Q: The target is YwpF-like protein: MKSFKIIALQLIKQQQTVEIPLTDGLVINMESEDGDWIIETYIDKSFKQEFQEKLDEKETFEIRVVITHPGNDPAPFTVQVHSIQDLDQHISVLLKGKLSKKRIEYLELMLGELIKEGYKGEALRTEFKNRMKTHQKSKQS

The starting binder is this nanobody: QLQLVESGGGLVQAGGSMRLSCAASRNDHLRLVGWHRQAPGKQRELVAKIISDITMYADSVKGRFTISRDNTKNTVYLQMNSLKVEDTAVYYCAALNLREDGYYWGQGTQVTVSS

A model of the two together, with the target as the first chain:
């Protein structure tokens, strides 16, 4: 199992992305057969009621996290709130879930389209990377 | 400066039990705490991790070892049951500190399991 710093936390609300200011955070790949991930977020205590409601209702919801570097593609997860801990002016919200299946399906569809367009070998690898960059809104330029 | 101190190691017969402790030298919030071990001539390997109340185990120790924490004492424990000779190693506590970006290691405690 490996852990990484997260740079940004985003909630998906009604197909809109909402940035949550993140003081600190971790994503942990448990590397289990279940494919479970843990996301710890250290955020302002003003968010407590929102996440407490999700915890009480056992709500499943989608987030995106930018891992390690600001230029990385946001990783989508489908999660539930596991626990909330009060820490002075902040809360630690622990999320448990899985890498979003929709992202995997999107990548599979994009790869399939490139193959259908006739890309092969290194040309396929290069074009896949280019489309990933365009989708990520790269820091280039 | 944060320091981690392991204790509770020693000699135990196979099939026996032992409990290791990892105490932090300060009242800092410990986020992710793990136990690792290194047998002679082998690489250091992860044994267990804990963050809040979520626990994670290496396959080789699942069902035999239990990691837990006591926030009132700022201490993490490793309960080791059904010990095997193969569990013989130096056991190290490691932690990620929320306020000091970095991974901290203790000095290690020897666990020896005799047949």
């Amino acid at each position: 199992m490996k852990s990484f710093k997260i740079i940004a936390l985003q909630l998906i609300k009604q197909q809109q992305t909402v940035e949550i200011p993140l003081t600190d955070g971790l994503v942990i790949n448990m590397e289990s057969e279940d494919g479970d991930w843990i996301i710890e977020t250290y955020i302002d205590k003003s968010f407590k009621q929102e996440f407490q409601e999700k915890l009480d209702e056992k709500e499943t919801f989608e987030i995106r996290v930018v891992i390690t570097h600001p230029g990385n593609d946001p990783a989508p997860f489908t999660v539930q709130v596991h626990s909330i801990q009060d820490l002075d002016q902040h809360i630690s919200v622990l999320l448990k879930g899985k890498l979003s299946k929709k992202r995997i399906e999107y990548l599979e569809l994009m790869l399939g389209e490139l193959i259908k367009e006739g890309y092969k070998g290194e040309a396929l690898r290069t074009e896949f990377k280019n489309r990933m960059k365009t989708h990520q809104k790269s820091k280039q330029s | 400066q944060l320091q981690l101190v392991e204790s509770g190691g020693g000699l135990v017969q196979a099939g026996g039990s032992m409990r290791l402790s990892c105490a932090a030298s300060r009242n800092d919030h410990l986020r992710l705490v793990g136990w690792h071990r290194q047998a002679p001539g082998k690489q250091r390997e992860l044994v267990a991790k804990i963050i809040s109340d979520i626990t994670m185990y290496a396959d080789s120790v699942k069902g035999r070892f239990t990691i837990s924490r006591d926030n009132t004492k700022n201490t993490v424990y490793l309960q080791m049951n059904s010990l095997k000779v193969e569990d013989t190693a130096v056991y190290y506590c490691a932690a990620l500190n929320l306020r000091e970006d970095g991974y901290y290691w203790g000095q290690g405690t020897q666990v020896t399991v005799s047949s």

A: The structures and binding effects that follow are plausible, but all are computed rather than measured.

Q: Counting sequentially along each chain, the binder's L32 sits in CDR1, against the target's I28. So if I introduce L32Y, does binding go down?

A: Yes, it is predicted to drop, and the mutant has no reliable placement on the target. A tyrosine ring may be too bulky where leucine fits against isoleucine.

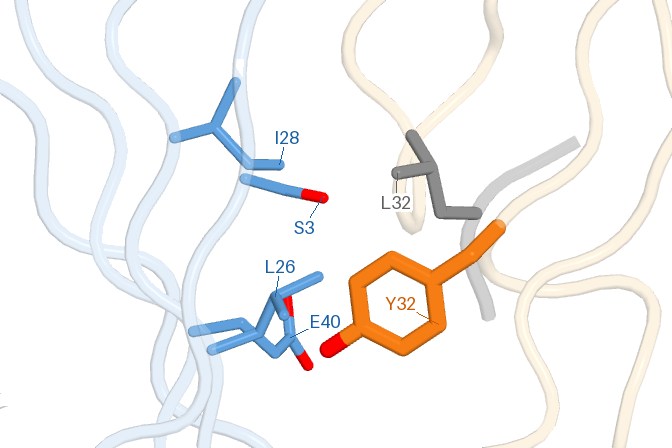
L32Y near target S3, L26, I28 and E40, with the old side chain gray, the new one orange and target residues blue. Here and below, any dashes link polar atoms that lie close in one sampled model; the description keeps to bonds found in a majority of the models.

Q: I51 in CDR2 rests against the target's I28, E40 and L94. How does I51L look for binding?

A: Unremarkable, with predicted binding about the same, so the parent sequence stays. Leucine keeps target E40 and L94 but loses I28, and the binder's framework L46 leaves target M1. Similar size and hydrophobicity probably suffice.

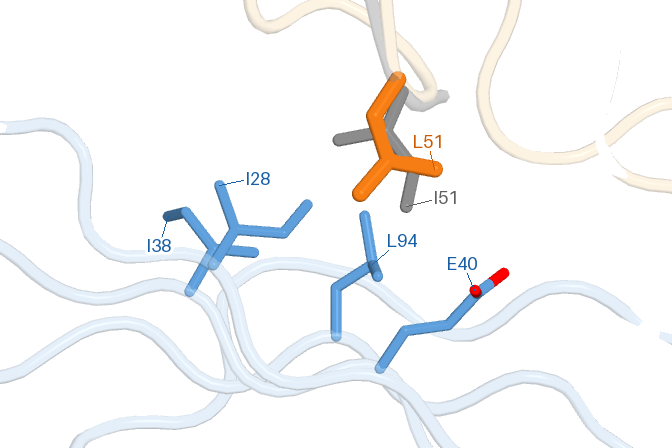
I51L with target I28, I38, E40 and L94.

Q: D53 in CDR2 hydrogen-bonds to the target's H82. In what direction, if any, would D53S move binding?

A: Sharply downward in the prediction, with no convincing bound arrangement. Serine is shorter and uncharged, so it probably cannot replace the carboxylate as the histidine's partner.

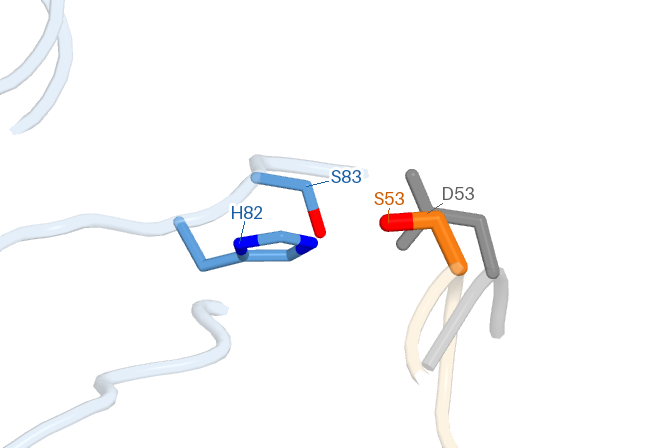
D53S laid onto the parent sequence's pose, with target H82 and S83.

Q: Back at the binder's L32, which touches target I28, does binding go down if I introduce L32S?

A: Yes, predicted binding falls, and the docking is uncertain. With both small serine and large tyrosine faring worse, this spot seems to favor a medium-sized hydrophobic side chain.

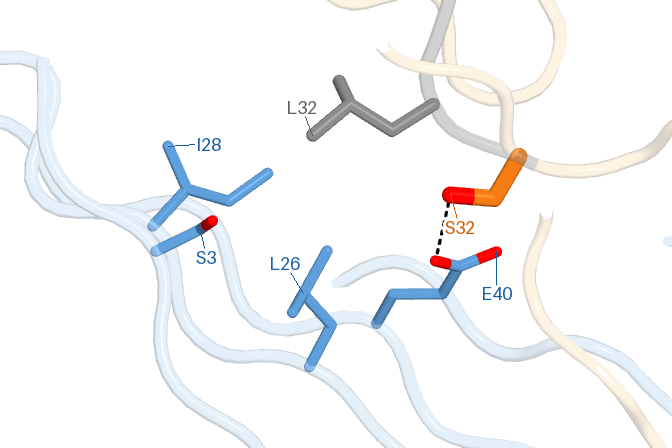
L32S with target S3, L26, I28 and E40.

Q: T55 in CDR2 only grazes the target's M30. How does T55I look?

A: Poor; modelled binding deteriorates, and no dependable complex emerges. So faint a contact does not explain the loss, though threonine's hydroxyl might help the loop keep its shape.

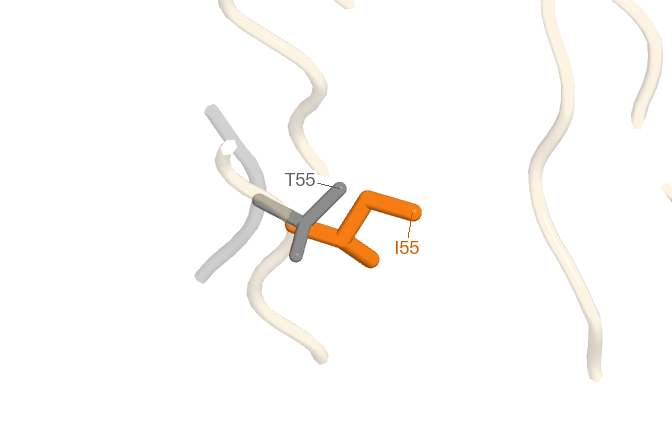
T55I, with no target residue close enough to be drawn.

Q: L96 in CDR3 lies against the target's L26. Which way, if any, would L96Y move binding?

A: Downward, by the prediction, and the binder's position becomes unclear. Two leucines make a compact nonpolar contact that a longer, rigid ring may disrupt.

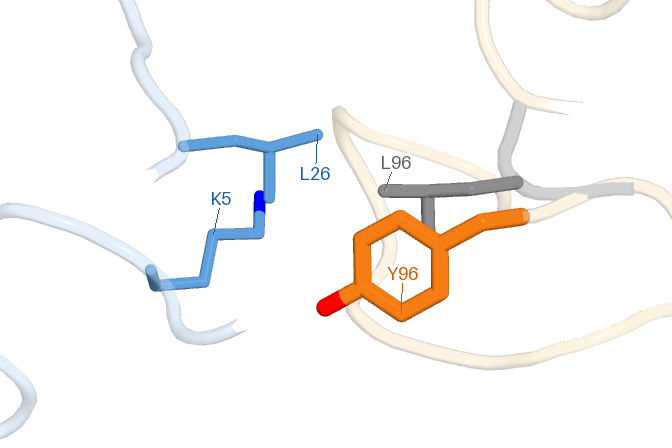
L96Y laid onto the parent sequence's pose, with target K5 and L26.

Q: S52 in CDR2 brushes the target's S83 and L94. So if I introduce S52G, does binding go down?

A: No, it is predicted to go up, and this mutant becomes the parent sequence. Glycine keeps only a light touch on target L94, and binder I54 loses its contact with that residue, so the contacts don't explain the gain. Glycine may relieve crowding or let the loop turn more easily.

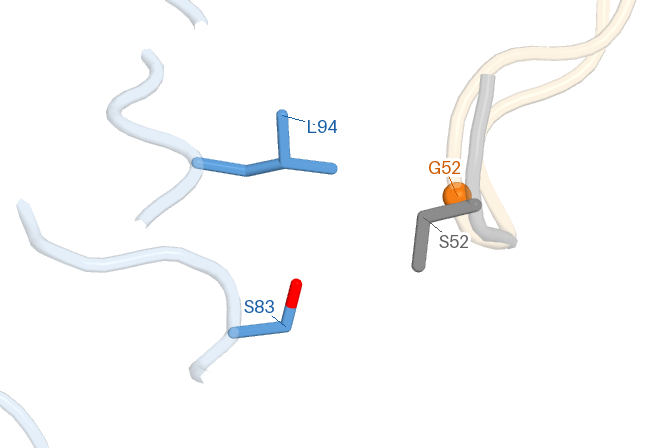
S52G with target S83 and L94.

Q: In this parent sequence, H29 in CDR1 hydrogen-bonds to the target's Y42 and leans on both Y42 and L87. How does H29S look?

A: Poor; computed binding weakens. Serine makes no lasting contact, and binder L98 shifts from target Y42 to D24. The histidine ring probably supplies reach and surface that serine lacks.

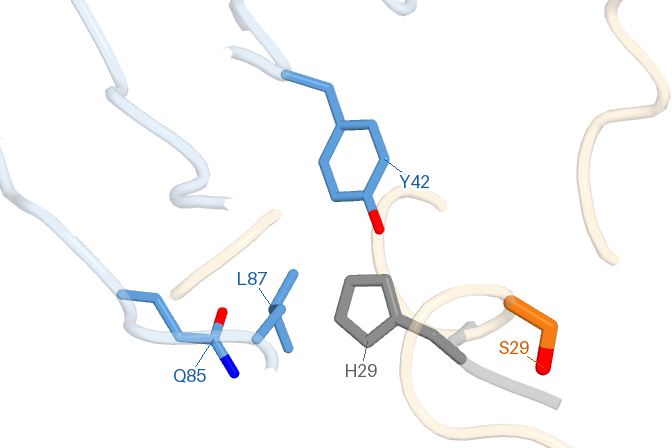
H29S with target Y42, Q85 and L87.

Q: The binder's I51 still meets target I28, E40 and L94. With G52 beside it, in what direction would I51L move binding?

A: Neither way; predicted binding stays about level, and the change is not kept. Leucine again holds target E40 and L94 without I28, suggesting some tolerance in the shape of this hydrophobic side chain.

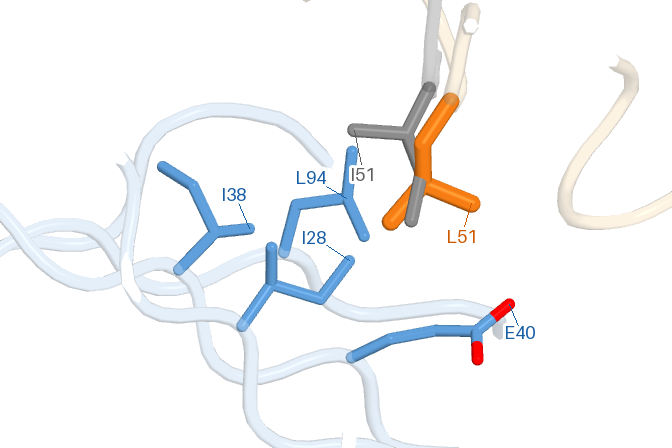
I51L beside target I28, I38, E40 and L94.

Q: And if I introduce I51D at that same contact with target I28, E40 and L94, does binding go down?

A: Yes, it is expected to drop. The binder adopts a different pose, where aspartate hydrogen-bonds to target S3, including through backbone, and touches S3, L26 and I28. A negative charge probably sits badly in the original site, between hydrophobic residues and the target's acidic E40.

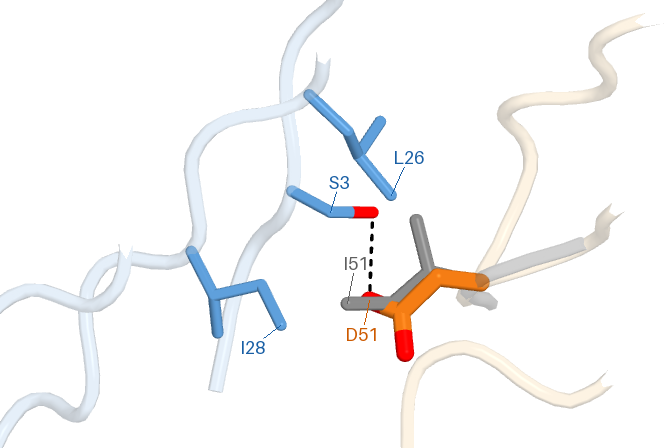
I51D with target S3, L26 and I28, the old binder laid onto the new pose.

Q: The binder's G52 just skims target L94. How does G52Y look?

A: Very poor; predicted binding deteriorates greatly, with no trustworthy placement. A large ring may not fit here, or the loop may need glycine's backbone freedom.

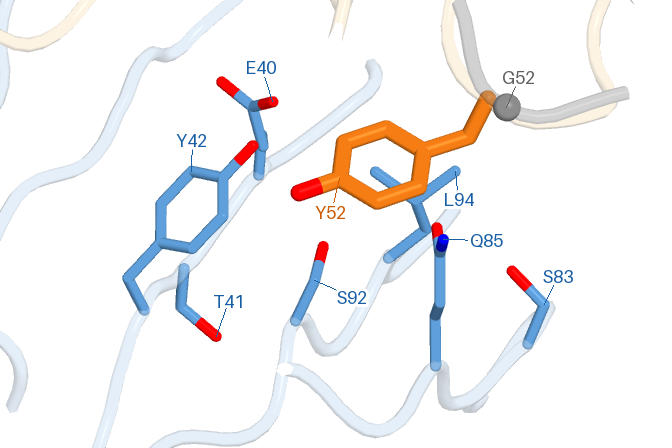
G52Y laid onto the parent sequence's pose, with target residues including E40, Y42, S83 and L94.

Q: R31 in CDR1 forms salt bridges with the target's D24 and E40 and lies along E40 and Y42. In what direction, if any, would R31L move binding?

A: Steeply downward, as modelled, leaving the complex poorly defined. Leucine cannot pair with either carboxylate, so the likely cause is losing the positive charge that complements this acidic patch.

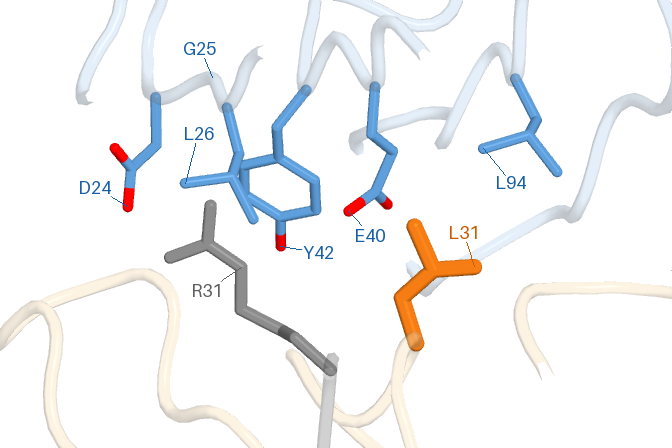
R31L with target D24, G25, L26, E40, Y42 and L94.

Q: M56 in CDR2 contacts the target's M1 and M30. So if I introduce M56A, does binding go down?

A: No, it holds roughly steady in the prediction, and the parent sequence keeps methionine. Alanine scarcely reaches either target residue. Both lie in loops, and contact with them from this position apparently adds little.

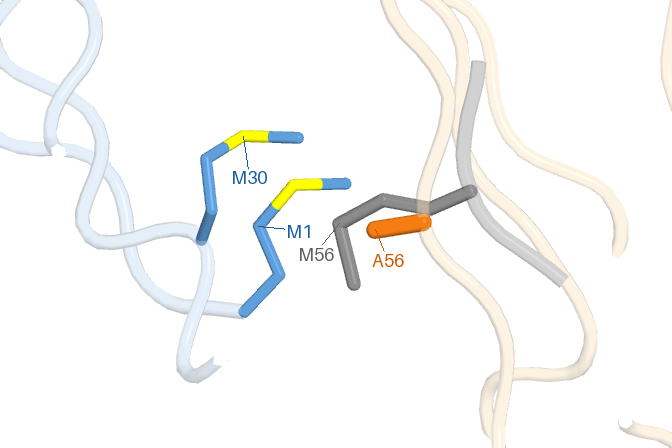
M56A with target M1 and M30.

Q: L98 in CDR3 sits against the target's Y42. How does L98Y look?

A: Promising: predicted binding improves, and the change joins S52G in the parent sequence. Tyrosine keeps target Y42, reaches L87 and S92, and hydrogen-bonds to E40 and S92, although binder K49 loses target M1. A ring tipped with a hydroxyl seems well suited to this mix of nonpolar and polar partners.

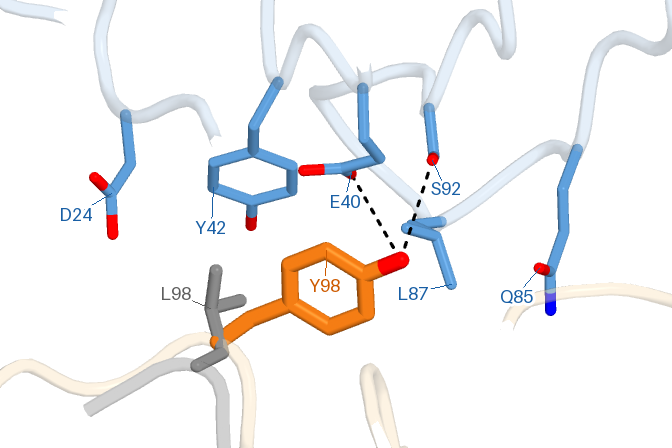
L98Y with target D24, E40, Y42, Q85, L87 and S92.

Q: The binder's G52 still has only a glancing contact with target L94. Which way would G52I move binding?

A: Downward, according to the prediction, even though isoleucine makes fuller contact with target L94. The added contact may cost more in crowding or loop strain than it returns.

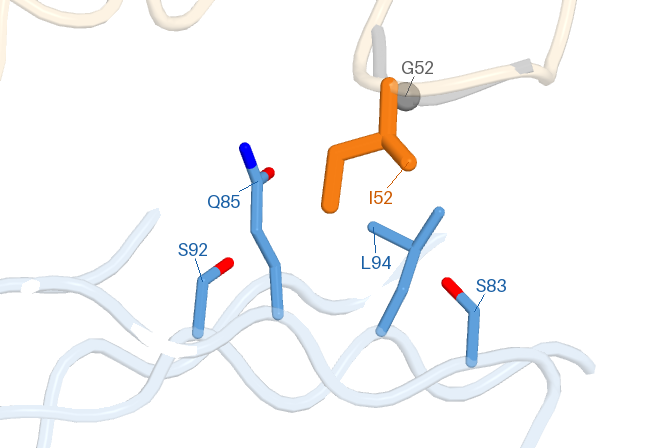
G52I with target S83, Q85, S92 and L94.

Q: I54 in CDR2 now nestles against the target's M30, I38 and H82. If I introduce I54T, does binding go down?

A: Yes, predicted binding drops a long way, and no clear docking remains. Threonine branches like isoleucine but is smaller and polar, so it probably covers this largely hydrophobic patch poorly.

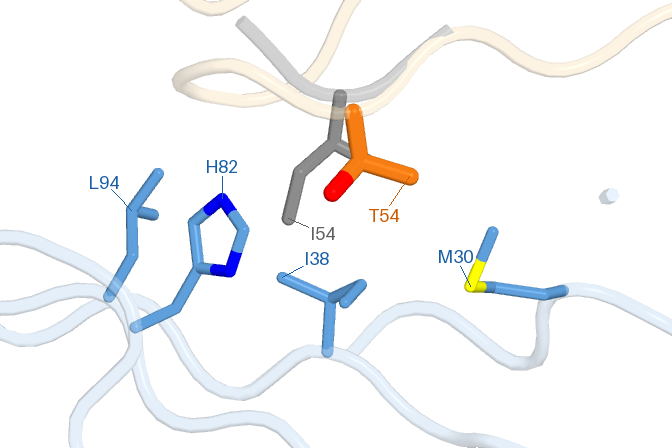
I54T laid onto the parent sequence's pose, with target M30, I38, H82 and L94.

Q: Returning to the binder's G52 and its light touch on target L94, how does G52D look?

A: Very poor; computed binding falls heavily, without a settled pose. Charge beside a leucine may add a penalty, but serine, tyrosine and isoleucine also trail glycine, which points to limited room or a backbone preference.

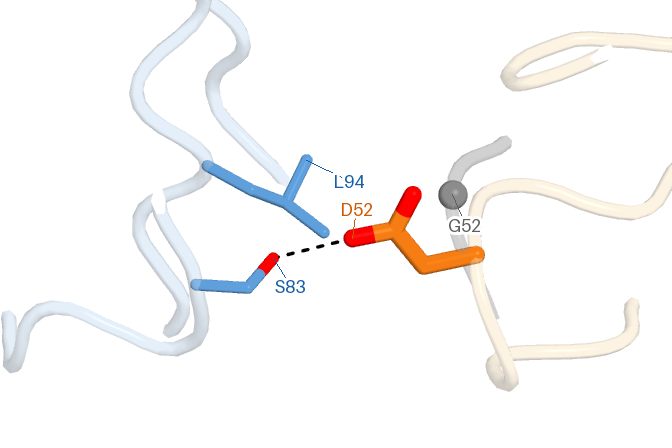
G52D with target S83 and L94.

Q: N97 in CDR3 has no consistent contact with the target. In what direction, if any, would N97L move binding?

A: Upward in the prediction, so the change enters the parent sequence. Leucine itself only brushes target D24, but binder R99 gains contact with target T23 and a backbone hydrogen bond to D24. The benefit may be indirect, through the way CDR3 sits.

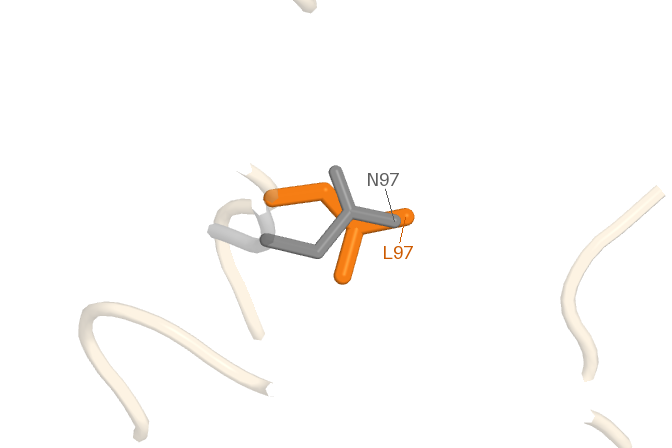
N97L, with no target residue near enough to be shown.

Q: Which mutant ranks highest overall?

A: S52G+N97L+L98Y, which has a confidently modelled interface and is predicted to bind far better than the starting nanobody. Its sequence is: QLQLVESGGGLVQAGGSMRLSCAASRNDHLRLVGWHRQAPGKQRELVAKIIGDITMYADSVKGRFTISRDNTKNTVYLQMNSLKVEDTAVYYCAALLYREDGYYWGQGTQVTVSS

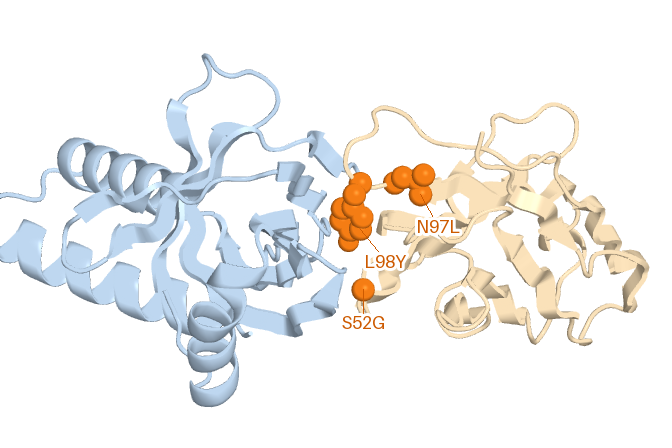
The whole final complex, with the target pale blue, the binder pale orange and the side chains that differ from the start as orange spheres.

Q: What does this target want from a binder?

A: The predictions favor hydrophobic cover for the target's strands, combined with well-placed polar partners. On the polar side, that means positive R31 against target D24 and E40, and the D53 carboxylate against target H82. Rings suit the area around target Y42 and L87: histidine at binder position 29, and tyrosine at 98, which also hydrogen-bonds to target E40 and S92.

Medium-sized aliphatic side chains are favored at binder positions 32, 51, 54 and 96, facing target L26, I28, I38 and L94. Glycine at 52 and leucine at 97 are preferred too, perhaps for loop shape. There is some latitude at 51, which accepts leucine, and at 56, which accepts alanine.

The predictions argue against giving the binder a side chain at 52, tyrosine at 32 or 96, isoleucine at 55, or small polar residues at 29, 32, 51 or 54, and against removing the charged side chains at 31 and 53.